Q: The target is the DUF3421 domain-containing protein from Aquibium oceanicum.

Target sequence: MLVSAVLAVGFPTAASAAEWVNGSYGSMPPPTITPNGGYEANGEPLFVCRASMNGGMHPGKIRNGFNGCNIGYGGREETVVSYQVFTGHGRWTTAQFGAIPQGMIQAGWEANGQPLGVCRAQWSDGVHPGKIRNGFSGCNIGYGGREITVNVYEVLTN

Starting minibinder: NQSGVTEADMIGFSKKARFFVKQLVQIYEQNGGKIDDKRVIEYFLKNLSKEDRKKFLKILKKLQ

Backbone model:
């Protein structure tokens, strides 16, 4: 029999890296595998990261020049120097006023296990990655040392 | 439901205004060719400069 060589050869083999690549102290994966997540007011690109905080894993933002992953937590923007940077695939789906579209990628969790997704939102002439979950009124981003909720945003979805 | 909004309609828009238009168009398409939550419109207008607001309103008229 037969034909087994034909079937196996036809399927693409993923050359994919893990969707999340470890980083520390500002390190970034190669730009060829790190999808854009937003930008500062001056156009400098921002990328999606996540970092552990008090038993949870929280999405946030990173760019060249940051000391780590900046997350919104406890009313503040916190920098966590050991983190992971998103290197997977997804699309940005617009939502508003706390709505979470179908297909939200689970990127993290609260300490109690509740899933967190990645969002991004316009703020101060830039677009900033952050976190969202059921119960938030919008996209929660870190900016200017503070946690900010923005009511029209995009969610990272499959 | 395509909106009919093209890159040509956005020539000269600021980066912020272009981002908002793309969000508006996606909402329009998600809602079957309409914008049914007026809070969305208010959000966009509130967060645009006077000049950008004029440009954004032209896009809104195109969607009507």

All structures and outcomes here are computed predictions, and none was measured in an assay.

The first design makes F19V in the binder's first helix, where F19 rests against the target's Q122, V127 and E154. What happens?

A: Predicted binding is reduced, and the binder has no reliable placement. Valine is probably too short to cover the surface that the ring spans.

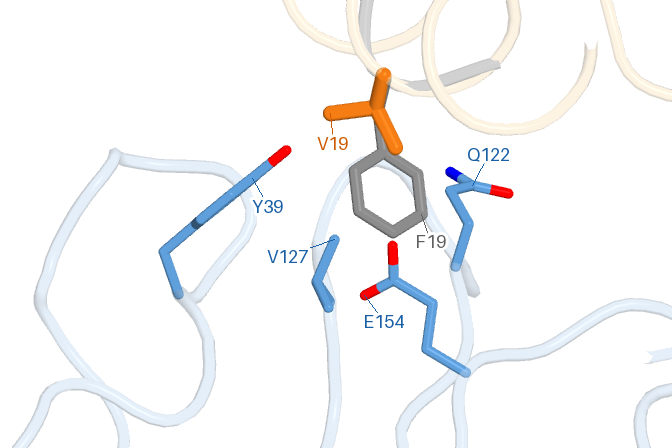
F19V overlaid on the earlier pose near Y39, Q122, V127 and E154, with the old side chain gray, the new one orange and target residues blue. In every panel, a dashed line is a polar contact in that particular model; only those that persist from model to model count as bonds in the text.

Q: Next door, the binder's F20 leans on the target's Q122. What does F20W do?

A: Predicted affinity is lower. The pose is uncertain, though the larger indole may be hard to fit there.

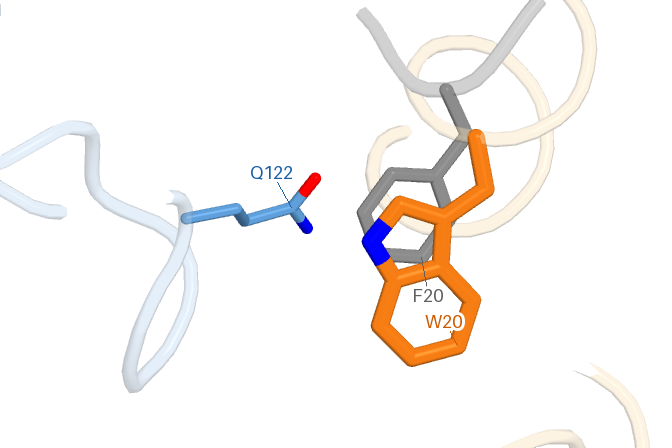
F20W beside the target's Q122.

Q: And F20Y, at the same contact?

A: This is also a poorer predicted binder, with no dependable pose. Both replacements add size and a polar group, so the site may prefer a plain phenyl ring.

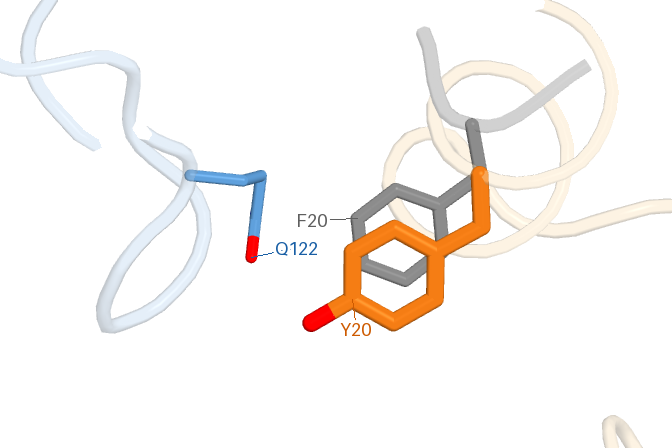
F20Y beside the target's Q122.

Q: The binder's K16 touches the target's Q122 and forms a salt bridge with D125. How does K16L fare?

A: Predicted binding is essentially unchanged, although the placement is doubtful. Leucine cannot form the salt bridge, which suggests that it contributes little. The starting design remains the baseline.

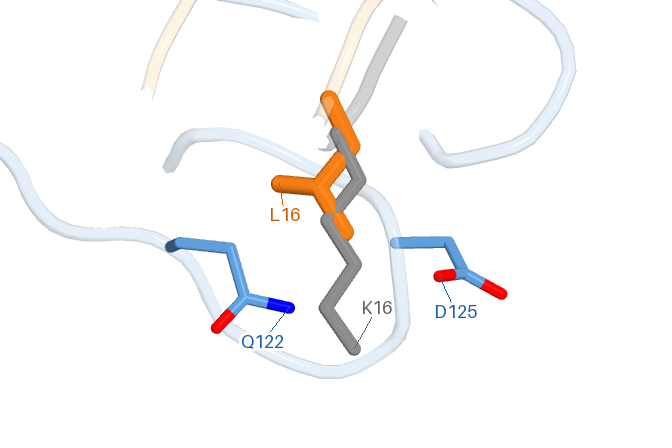
K16L with the target's Q122 and D125.

Q: What about S14T, at a binder loop position with no lasting target contact?

A: Predicted affinity is much higher, and this becomes the baseline. T14 makes no lasting contact either. Elsewhere, the binder's I27 reaches the target's Q96 and its V40 reaches F97, while K16 loses its salt bridge and Q26 leaves the target's T93. The contacts do not explain the gain well; threonine may act indirectly by shaping the loop.

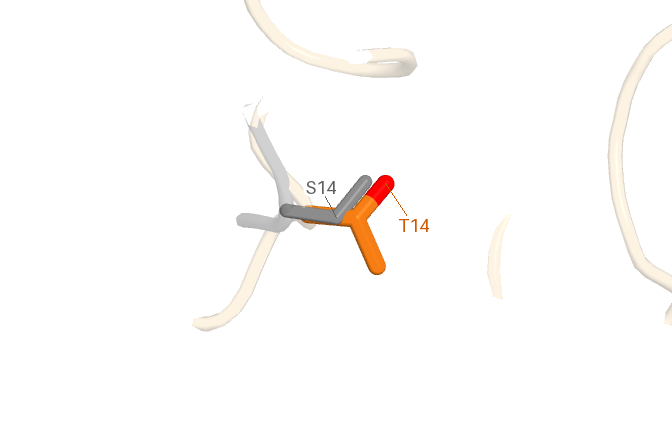
S14T, with no target residue close enough to draw.

Q: The next design combines K16L and Q26Y. K16 touches the target's Q122, while Q26, also in the first helix, lies against the target's T94 and hydrogen bonds to its backbone and side chain.

A: It is expected to be a much weaker binder, and its pose is unresolved. Losing glutamine's hydrogen bonds is a plausible cause, since K16L was neutral earlier, but the changes are not separated on this baseline.

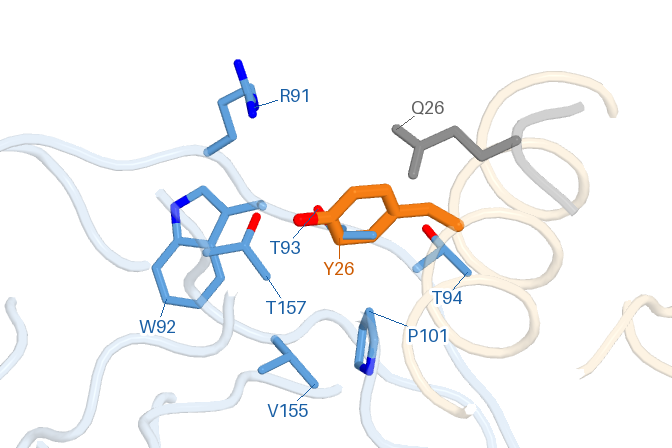
Q26Y overlaid on the earlier pose, near the target's W92, T93 and T94.

Q: How about Q23M with R39Q? The binder's Q23 contacts the target's T94, and R39, in the second helix, lies against the target's F97.

A: Predicted binding is greatly reduced, with no trustworthy pose. Glutamine removes a positive charge that could favor an aromatic neighbor, but neither change can be blamed individually.

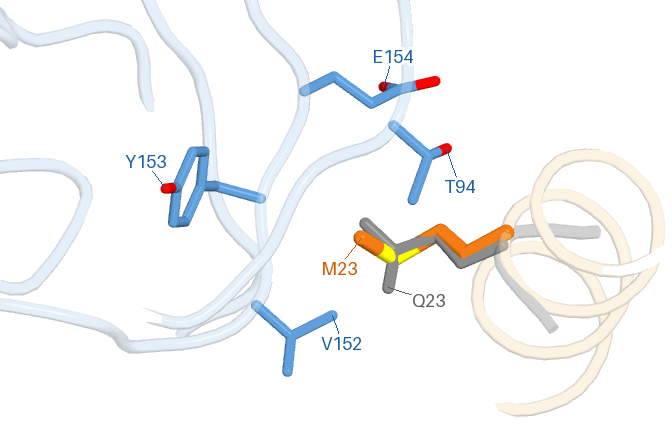
Q23M with the target's T94, V152, Y153 and E154.

Q: What does Q26M do, replacing the glutamine that hydrogen bonds to the target's T94?

A: Predicted affinity is far lower. Methionine still touches T94 but makes neither hydrogen bond. The binder's F19 also loses the target's E154, and Q23 loses T94. Polar bonding here probably holds the helix against the target's strand.

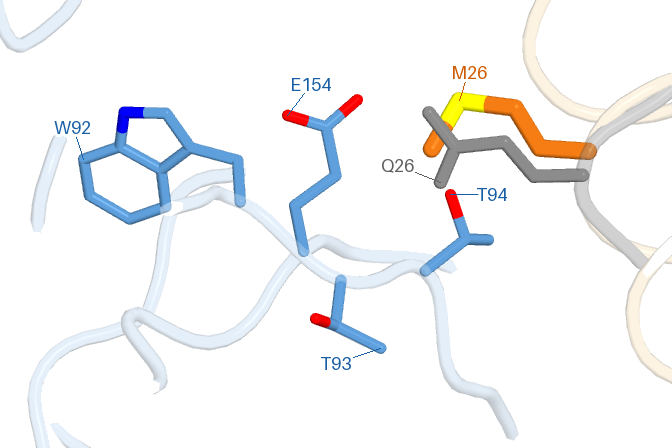
Q26M with the target's W92, T93, T94 and E154.

Q: R39K keeps the charge of the binder residue lying on the target's F97. What follows?

A: The design is a poorer predicted binder. Lysine still meets F97, but the binder's I27 loses the target's Q96 and its Y43 loses V150. The shorter side chain may seat the helices differently in this setting.

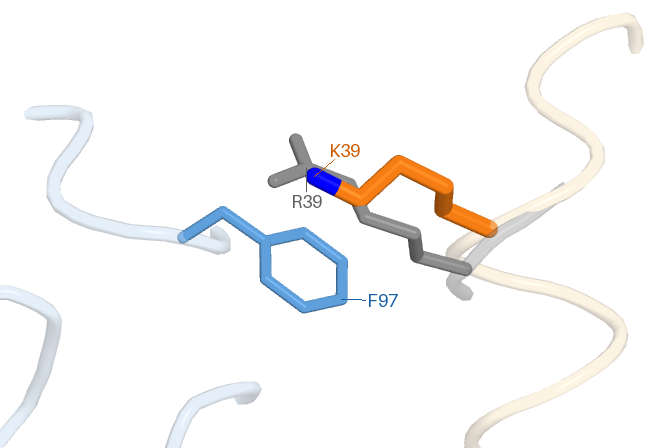
R39K beside the target's F97.

Q: Next come Q23Y and Y43F together. Q23 touches the target's T94, and Y43, in the second helix, covers the target's V150 and V152.

A: Predicted binding is sharply reduced, and no clear pose emerges. A rigid ring at 23 could crowd the interface, or the hydroxyl at 43 could matter; the pair cannot tell us which.

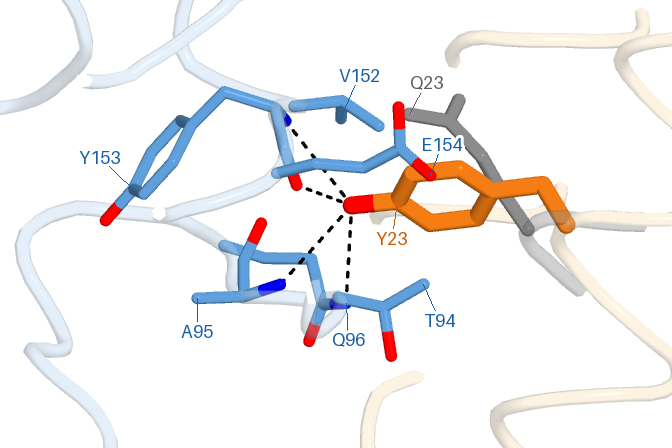
Q23Y near the target's T94, Q96, V152 and E154.

Q: What if Y43W alone replaces the tyrosine on those two valines?

A: Expect a much weaker binder. Its placement is uncertain, so any reason is tentative, but the larger ring may not fit with the neighbors it has in this baseline.

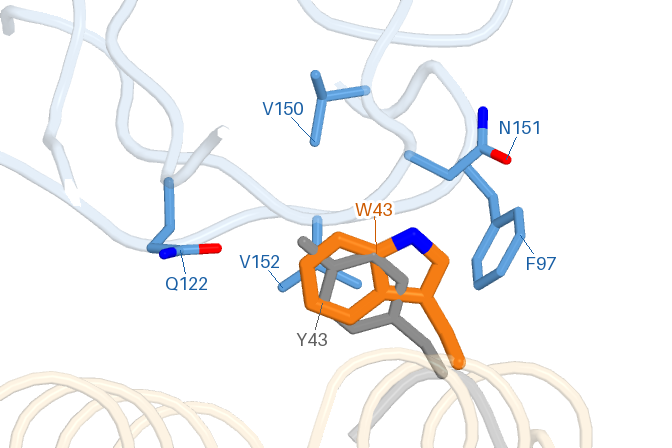
Y43W near the target's F97, V150 and V152.

Q: Back at the glutamine bonded to the target's T94, what does Q26H give?

A: Predicted affinity is lower. Histidine keeps a hydrogen bond to T94 but misses its backbone, and the binder's Q23 and V40 lose the target's T94 and F97, respectively. The penalty is smaller than with methionine, consistent with histidine partly replacing glutamine's bonding.

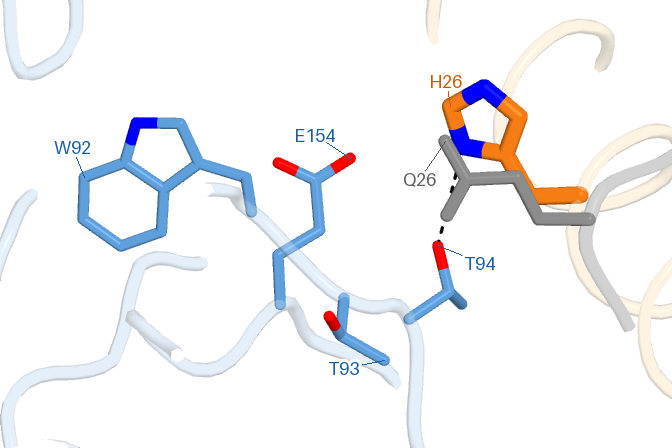
Q26H with the target's W92, T93, T94 and E154.

Q: And Q23M by itself, where glutamine touches the target's T94?

A: Predicted binding is improved, making this the baseline. Methionine keeps T94 and extends to the target's V152, Y153 and E154. The binder's Q26 regains T93, although I27 loses Q96 and Y43 loses V150. A flexible, nonpolar chain probably fills this space between strands better. The earlier loss with R39Q now points toward that change, or toward the combination.

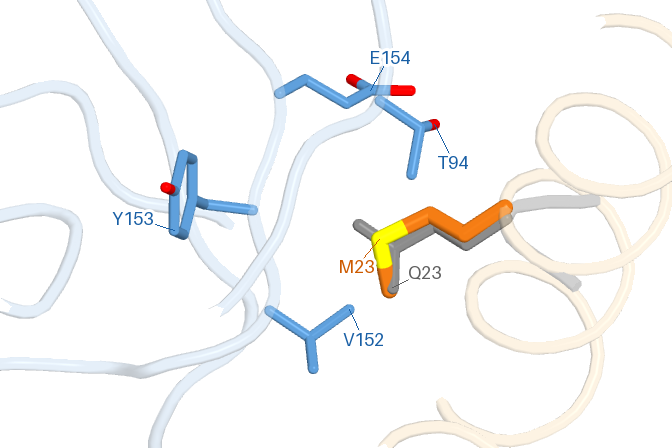
Q23M with the target's T94, V152, Y153 and E154.

Q: Now I27D is paired with R39V. In the first helix, I27 rests on the target's T94, while R39 meets its F97.

A: This is a far poorer predicted binder, without a credible pose. Aspartate puts a charge at a nonpolar contact, and valine may be too short to reach F97. Either or both could be responsible.

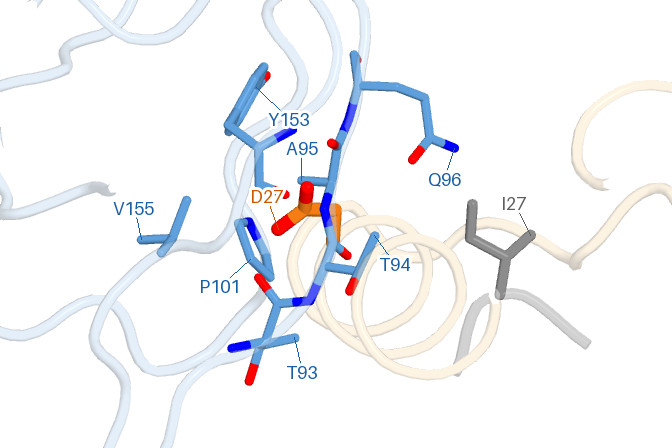
I27D overlaid on the earlier pose, near the target's T93, T94 and Q96.

Q: What about R39K with Y43W? Here R39 touches the target's F97, and Y43 touches its V152.

A: Predicted affinity is higher, and both changes enter the baseline. K39 keeps F97, W43 spans F97, V150 and V152, and the binder's V40 gains V152. Each change was unfavorable alone, before M23 was present. Lysine may leave room for the indole, or M23 may alter how the helix sits, so neither change earns the credit alone.

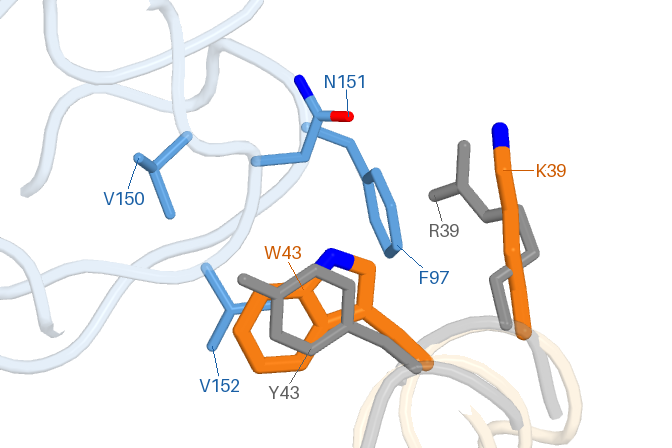
Y43W and R39K with the target's F97, V150, N151 and V152.

Q: In the first helix, the binder's K15 lies along the target's Y39. How does K15V do?

A: Predicted binding is greatly reduced. Valine still touches Y39, but the binder's W43 loses the target's F97. Lysine's length or charge may help orient the whole binder, though the contacts leave the size of the loss unexplained.

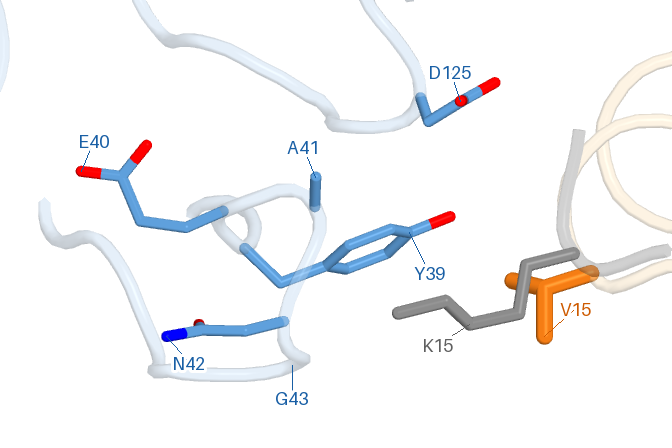
K15V near the target's Y39, E40 and D125.

Q: The binder's V40, in the second helix, meets the target's Q96, F97 and V152. What is the effect of V40I?

A: It is expected to be a weaker binder, so valine stays. Isoleucine keeps Q96 and V152 but loses F97, suggesting that even one extra carbon disturbs a close fit.

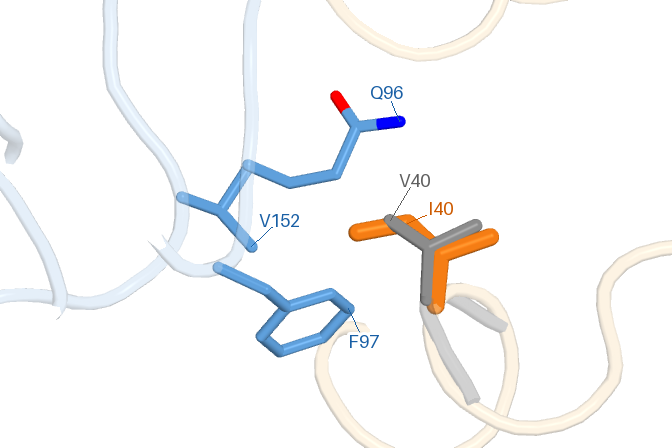
V40I with the target's Q96, F97 and V152.

Q: Which design is best overall?

A: The one carrying S14T, Q23M, R39K and Y43W. It is a far better predicted binder than the start, and its interface is modelled with confidence.

Final sequence: NQSGVTEADMIGFTKKARFFVKMLVQIYEQNGGKIDDKKVIEWFLKNLSKEDRKKFLKILKKLQ

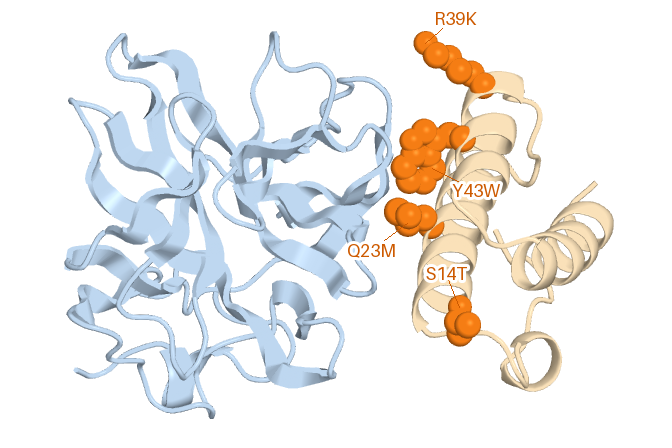
The final complex, with the target pale blue, the binder pale orange and the changed side chains as orange spheres.

Q: What does this target want from a binder?

A: The predictions favor two helices covering the target's strands and the loop residue F97. On the first helix, they favor phenylalanines at 19 and 20 by the target's Q122, lysine at 15 against its Y39, and methionine at 23 reaching from its T94 to E154. Glutamine at 26 supplies hydrogen bonds to the target's T94 and W92 backbone, with nonpolar I27 beside it. Threonine is preferred at loop position 14, despite making no steady contact.

On the second helix, they favor a compact valine at 40 and a long, positive side chain at 39, against the target's F97. Tryptophan at 43 covers the target's F97, V150 and V152, but is favored only in the design that also has K39 and M23.

The changes to avoid are shortening 15 or 19, enlarging 20 or 40, and giving up glutamine's hydrogen bonds at 26. Aspartate at 27 and uncharged residues at 39 are also suspect, though they appear only in paired changes.